Researcher: The target is a YlxR domain-containing protein from Negativicutes, possibly a single domain of it: MKGQKNIPERMCLGCRTVHPKKDMIRVVRSPENVYSVDMTGKSPGRGAYICRNEECFRRAEKEHGFERAFKSKMEVAIYETLRKEIFQDEVASKES

The starting antibody Fv has a heavy chain (HC) and a light chain (LC), each numbered sequentially: VH: QVQLQESGPGLVKPSETLSLTCTVSGFSVSGYNLHWVRQAPGKGLEWLGVINSSGKTKYNTPFTSRLTISVDTSKNQFSLKLSSVTAADTAVYYCARYAIGGDYHWGQGTLVTVSS VL: EIVLTQSPDFQSVTPKEKVTITCRASQSILLLLHWYQQKPDQSPKLLIKHASALQSGIPSRFSGSGSGTDFTLTINSLEAEDAATYYCQQSYNYPWTFGQGTKLEIK

Backbone model:
């Protein structure tokens, strides 16, 4: 089999390096101004990508990367809601 | 189109294991958080647990010793086993898919009665 | 574990009136509060996610507001088909929890 396929890539807003889209999380601002994680890649609205780790999210937040990508100011509650939703769903292993 | 369908025995005897399967179509079980929720007749909704896309589980506290959620990617199914059941486990059981961002889809539910 | 308390438990309402249902969380859950409608013998149907985001296909008479601990579902100009039980649900922490439900009847 040929390994010559074009793999769609995007720049992570946090670390600012290019990765395959499948390895990242798309965050979208819908036309109705709803901010959400888009697991389909097809949700309508402005999209931005980050690696699924807290440091990349933190850096994107600190550097205002989401706000530039979405062309909108974002309230602290929106950032914290997105952070919680993205990283809570990994279902962290507990010591038990 | 996304669909989830619960299946399994509608009647289970006390002390035995309740076993249900959720068969899905329109998506792969390996890509989503997969939940079980139940509702006793005339009562509210009770979250039972989740298995995530990495195979990790979290169970609601009252069920941690009795509940197992698992996935079978080859059959595109996930399942629930609840051991040592009593009449209090009589409920409609729902499977549900959740994608990050609040993308929820529920099955139609299946009633399981625990009775001698 | 996060307790969600809905109010009222039951309400009988006249069509075209405005209905308000509240949900109070025992701790802050940010915007991670969702509203469901459930009719008899049906699975719950998501109306609103993240406190205020109306789902596709849901009539615009439904709206949600709030953040933190206090949330409200509003039905402007109630219709007969809105008779159902309504639940709030939080996804802030596992275990996910639901409010006890609010049953609306039409009179």
């Amino acid at each position: 089999m040929k390994g010559q396929k074009n793999i769609p890539e995007r720049m992570c807003l946090g670390c600012r390096t290019v990765h395959p889209k499948k390895d990242m999380i798309r965050v979208v601002r819908s036309p109705e101004n709803v901010y959400s994680v888009d697991m389909t890649g097809k949700s309508p609205g402005r999209g931005a990508y980050i690696c699924r780790n807290e440091e990349c999210f933190r850096r994107a937040e600190k550097e205002h990367g989401f706000e530039r990508a979405f062309k909108s100011k974002m309230e602290v509650a929106i950032y914290e809601t997105l952070r919680k939703e993205i990283f809570q769903d990994e279902v962290a292993s507990k010591e038990s | 189109q996304v669909q989830l369908q619960e299946s399994g025995p509608g009647l289970v005897k006390p002390s035995e294991t309740l076993s249900l399967t959720c068969t899905v179509s329109g998506f792969s079980v390996s890509g989503y958080n997969l939940h079980w929720v139940r509702q006793a007749p005339g009562k509210g909704l009770e979250w039972l647990g989740v298995i995530n896309s990495s195979g990790k589980t979290k169970y609601n506290t009252p069920f941690t010793s009795r509940l197992t959620i698992s996935v079978d990617t080859s059959k595109n199914q996930f399942s629930l086993k609840l051991s040592s059941v009593t009449a209090a486990d009589t409920a409609v059981y729902y499977c549900a898919r959740y994608a990050i961002g609040g993308d929820y889809h529920w099955g139609q539910g299946t009633l399981v009665t625990v009775s001698s | 574990e996060i307790v969600l308390t809905q109010s009222p438990d039951f309400q009988s309402v006249t069509p075209k009136e405005k209905v308000t249902i509240t949900c109070r969380a025992s701790q802050s859950i940010l915007l991670l509060l969702h509203w469901y409608q459930q009719k008899p013998d049906q699975s719950p149907k998501l109306l609103i996610k993240h406190a205020s985001a109306l789902q596709s296909g849901i009539p615009s008479r439904f709206s949600g507001s709030g953040s933190g601990t206090d949330f409200t579902l509003t039905i402007n100009s109630l219709e007969a088909e809105d008779a159902a039980t309504y639940y709030c649900q939080q996804s802030y922490n596992y275990p996910w929890t639901f409010g006890q439900g609010t049953k609306l009847e039409i009179k």

Where do they meet?

Modeller: All the structures and outcomes here are computed predictions rather than measurements. The site centres on a target helix carrying E80, T81, K84 and E85. LC L30, L31 and L32 lie against it, LC Y92 and N93 hydrogen-bond to target K84, and HC Y98 and LC H50 hydrogen-bond to target E85. Target V34, V37, M39 and V91 provide hydrophobic contacts beyond the helix. Each design modifies the template, meaning the best design so far.

Researcher: What does LC A53L do in CDR-L2?

Modeller: It ranks about level with the start, which remains the template. Alanine and leucine both rest on target V34, so the longer side chain finds no additional partner.

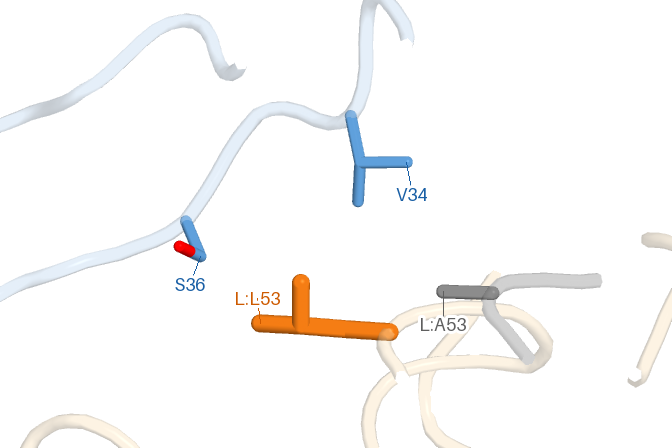
LC A53L beside target V34 and S36, with the old side chain gray, the new one orange and target residues blue. In every panel, a dashed line is a polar contact in that particular model; the description keeps to bonds found in a majority of the models.

Researcher: How about LC L30H, in CDR-L1?

Modeller: That scores below the template. Leucine lies against target E80, whereas the histidine design cannot be placed reliably. A polar ring may suit this spot less well, but the uncertain structure leaves that tentative.

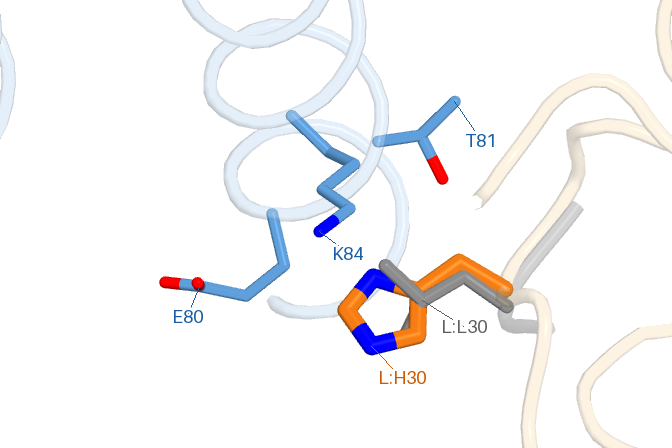
LC L30H laid onto the earlier design's pose, with target E80, T81 and K84.

Researcher: And LC Y94R, in CDR-L3?

Modeller: This swap is expected to reduce affinity. Tyrosine's packing against target V91 gives way to a salt bridge with target E85. The binder shifts, and LC L31 loses its backbone hydrogen bond to target T81. The new charge pair apparently fails to repay those losses.

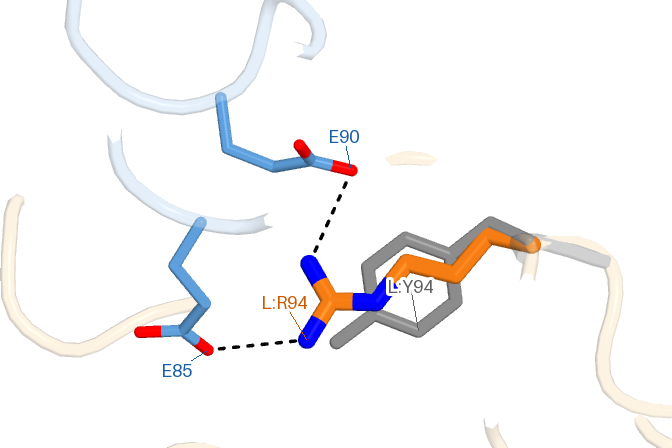
LC Y94R with target E85 and E90, the old binder laid onto the new pose.

Researcher: What happens with HC G102E, in CDR-H3?

Modeller: It ranks higher and becomes the template. Glycine's backbone hydrogen bond to target E85 disappears, and the glutamate has no stable partner. The binder repositions, however: HC V50 meets target V91, HC K56 hydrogen-bonds to the backbone of target E90, and HC K58 forms a salt bridge with that residue. Although HC I100 leaves target M39, the benefit seems to come indirectly, from CDR-H2 engaging this acidic target loop.

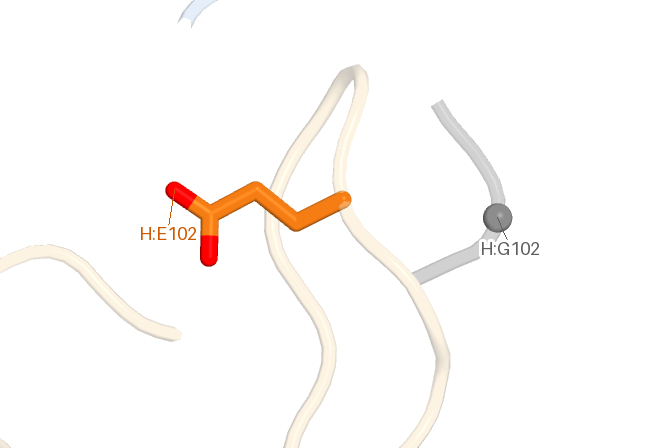
HC G102E, with the old binder laid onto the new pose.

Researcher: What about LC S52R, in CDR-L2?

Modeller: The design scores above the template, so the swap is carried forward with HC G102E. Serine has no lasting contact, while arginine reaches target E75 to form a salt bridge. That pairing plausibly outweighs the loss of LC Y94's packing against target D89.

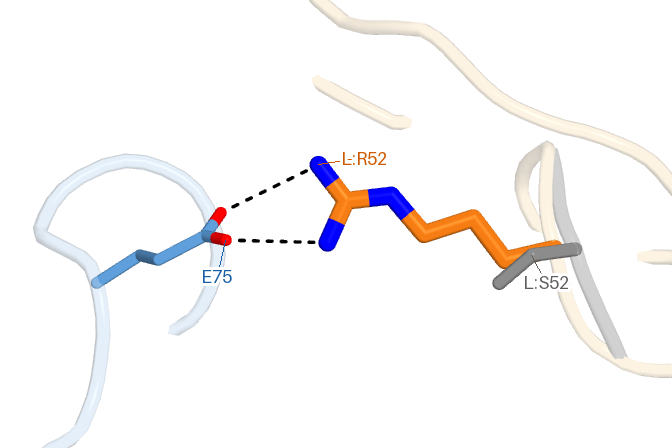
LC S52R with target E75.

Researcher: How does LC L32Y fare in CDR-L1?

Modeller: It ranks far lower. Leucine sits against target T81 and K84, and with tyrosine the model finds no dependable arrangement. The larger ring may not fit so close to the helix, though no reliable contacts confirm this.

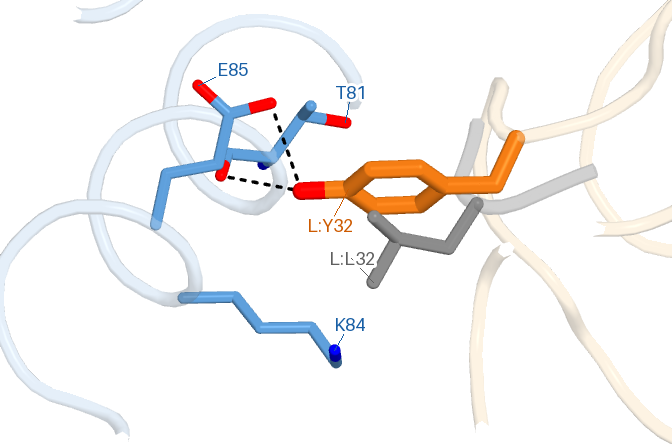
LC L32Y with target T81, K84 and E85.

Researcher: And HC A99Q, in CDR-H3?

Modeller: Predicted affinity is essentially unchanged, and the template keeps alanine. Neither residue engages the target consistently. HC E102 picks up a contact with target T40, without evident benefit.

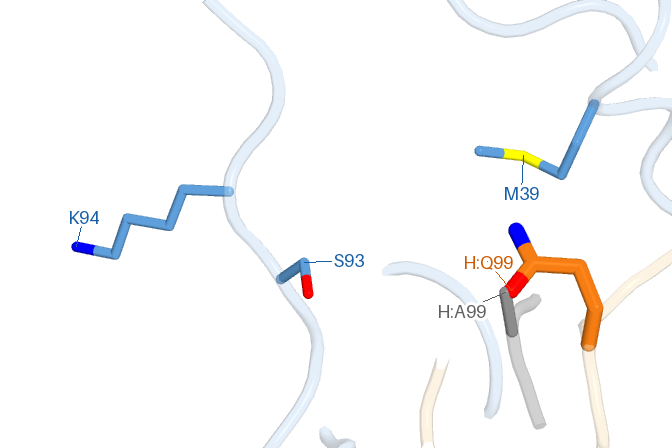
HC A99Q with target M39, S93 and K94.

Researcher: What does HC G101I do in the same loop?

Modeller: It scores below the template. Glycine only grazes target V37 and M39, while isoleucine presses against target V28, S36, V37 and D38. But the binder moves, and HC Y98 loses its hydrogen bond to target E85. The added bulk seems to gain local packing at the expense of a central polar contact.

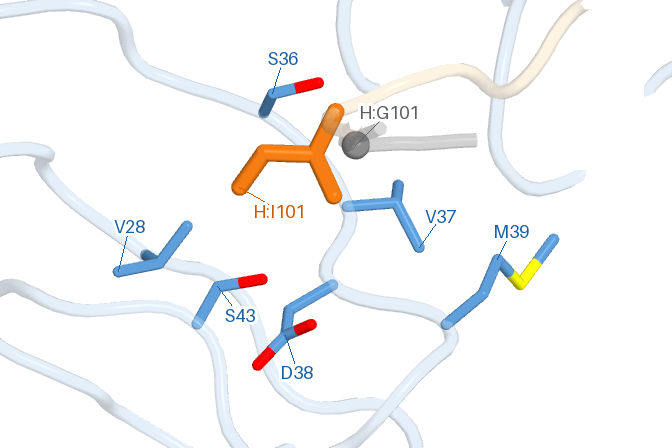
HC G101I with target V28, S36, V37, D38 and M39, the old binder laid onto the new pose.

Researcher: Where does LC L30W rank?

Modeller: Far lower than the template, whose leucine spans target E80, T81 and K84. Tryptophan retains only E80, the pose changes, and HC K56 comes away from target V91. Its broad, rigid ring probably follows the helix surface less closely than leucine does.

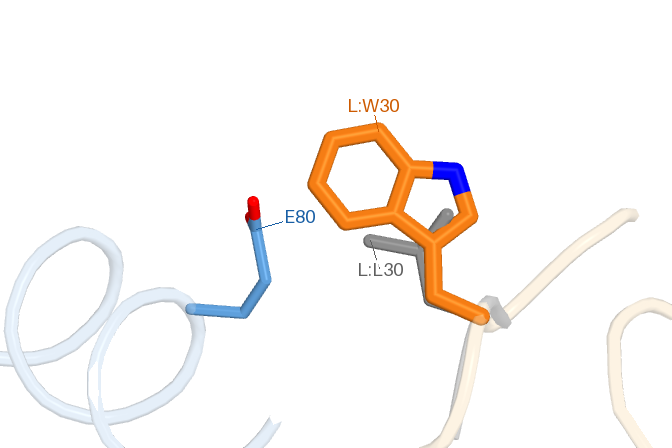
LC L30W with target E80, the old binder laid onto the new pose.

Researcher: What about LC Y92E, in CDR-L3?

Modeller: It is expected to reduce affinity sharply. Glutamate keeps tyrosine's packing and backbone hydrogen bond with target K84, and even adds a salt bridge. Yet the binder shifts, target K84 loses its hydrogen bond with LC N93 and its contact with LC L30, and HC K56 leaves target V91. The network around that lysine appears to matter more than matching its charge.

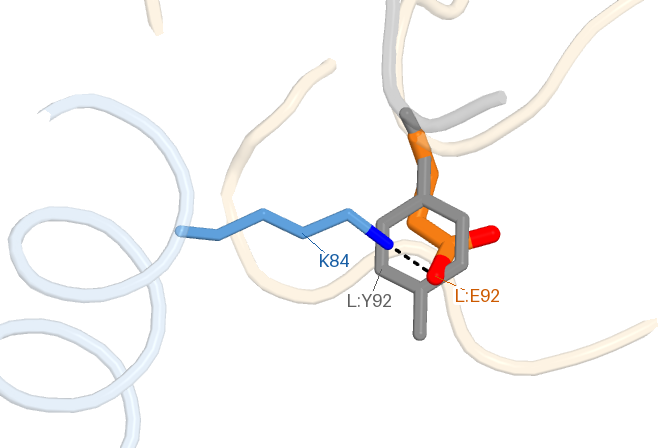
LC Y92E with target K84.

Researcher: What does LC A53L do on the current template?

Modeller: Here it ranks higher, and this design becomes the template. Leucine, like alanine, contacts target V34. Elsewhere, HC G101 gains a backbone-to-backbone hydrogen bond with target M39, HC E102 meets target T40, and HC K58 replaces HC K56 against target V91, while LC L30 loses target K84. Since the same swap is neutral in the starting design, its value seems to depend on one or both of the swaps carried forward.

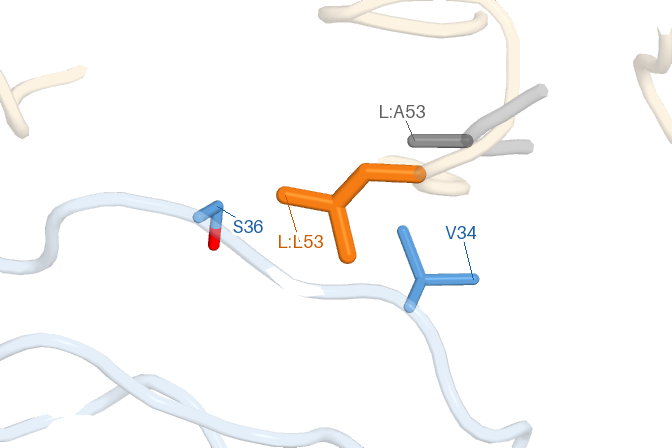
LC A53L with target V34 and S36.

Researcher: And HC Y32T, in CDR-H1?

Modeller: The two score about the same, so the template stands. Tyrosine just brushes target S93, and threonine has no persistent contact. HC K56 takes over from HC N33 against target V91, and LC Y94 gains target E90. This position looks peripheral.

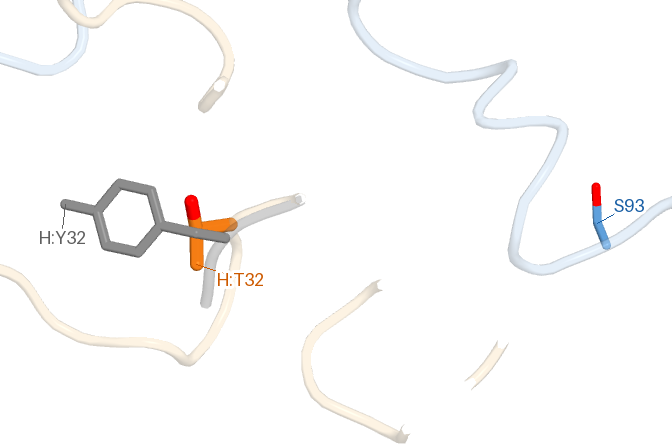
HC Y32T with target S93.

Researcher: How does LC Y94W compare?

Modeller: It scores below the template. Tyrosine hydrogen-bonds to target D89 and lies against both D89 and V91, whereas tryptophan keeps only V91. HC N33 also loses its packing with target V91, and target E90 loses its backbone hydrogen bond with HC K56 and its packing with HC K58. Tyrosine's combination of ring and hydroxyl, which neither tryptophan nor arginine offers, seems to suit this loop.

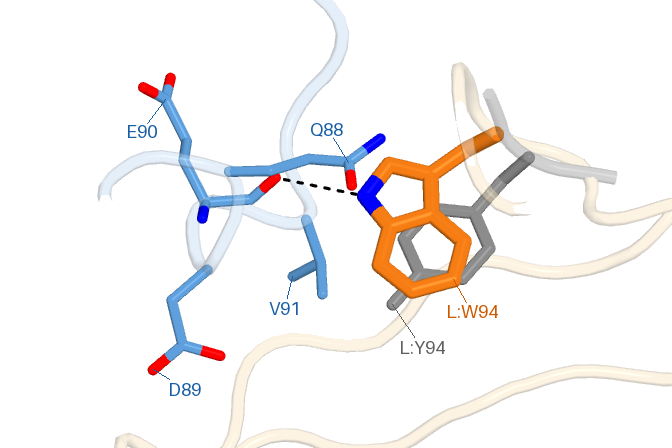
LC Y94W with target Q88, D89, E90 and V91.

Researcher: What happens with HC I100K, in CDR-H3?

Modeller: That swap is expected to reduce affinity. Isoleucine nestles against target V37, E85 and I86. Lysine hydrogen-bonds to the backbone of target E85 and Q88 but gives up V37 and I86. As the binder moves, HC N33 loses target D89 and V91, and HC K56 loses its hydrogen bond to target E90, although LC Y94 gains packing there. A charged side chain is probably a poor replacement on this hydrophobic patch.

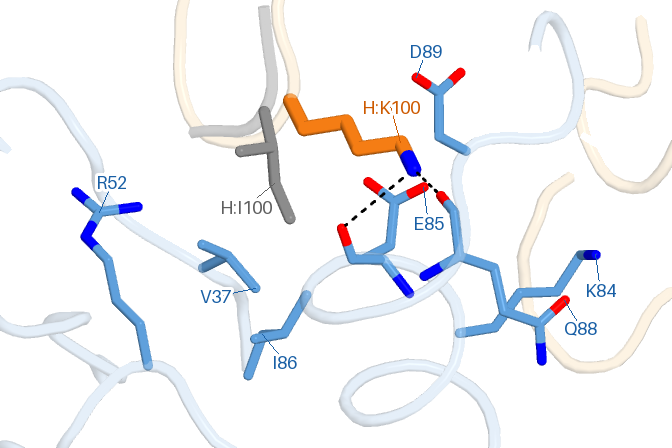
HC I100K with target V37, E85, I86, Q88 and D89.

Researcher: And LC L30S?

Modeller: It ranks far lower. Leucine covers target E80 and T81, while serine still touches E80 and hydrogen-bonds to T81. The pose changes, costing HC N33 its contact with target V91, and costing target E90 its hydrogen bond with HC K56 and its packing with HC K58. Together with histidine and tryptophan, this suggests the position needs a medium-sized aliphatic side chain.

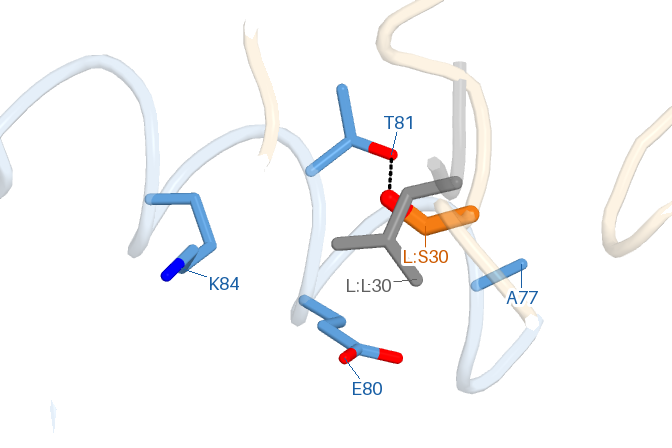
LC L30S with target A77, E80, T81 and K84.

Researcher: Which design is best overall?

Modeller: The one combining HC G102E, LC S52R and LC A53L, which scores far above the start and has a confidently predicted interface: VH: QVQLQESGPGLVKPSETLSLTCTVSGFSVSGYNLHWVRQAPGKGLEWLGVINSSGKTKYNTPFTSRLTISVDTSKNQFSLKLSSVTAADTAVYYCARYAIGEDYHWGQGTLVTVSS VL: EIVLTQSPDFQSVTPKEKVTITCRASQSILLLLHWYQQKPDQSPKLLIKHARLLQSGIPSRFSGSGSGTDFTLTINSLEAEDAATYYCQQSYNYPWTFGQGTKLEIK

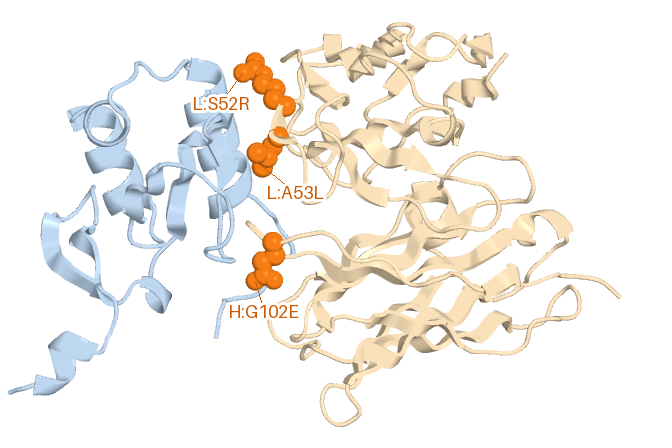
The whole final complex, with the target pale blue, the binder pale orange and side chains that differ from the start as orange spheres.

Researcher: What does this target want from a binder?

Modeller: The predictions favor leucines at LC 30 and 32 against the target helix, with LC Y92 and N93 holding target K84, and HC Y98 and LC H50 hydrogen-bonding to target E85. They favor hydrophobic HC I100 against target V37 and I86, with a small glycine beside it at HC 101. On the target loop from D89 to V91, tyrosine is preferred at LC 94, supported by HC N33, K56 and K58, and glutamate at HC 102 seems to help indirectly. Arginine at LC 52 pairs with target E75, and leucine at LC 53 helps once the other two retained swaps are present.

They disfavor rings or a small polar residue at LC 30, extra bulk at LC 32, LC 94 or HC 101, and the charges tried at LC 92, LC 94 and HC 100. A new salt bridge or hydrogen bond is worth judging by what the rest of the interface gives up for it.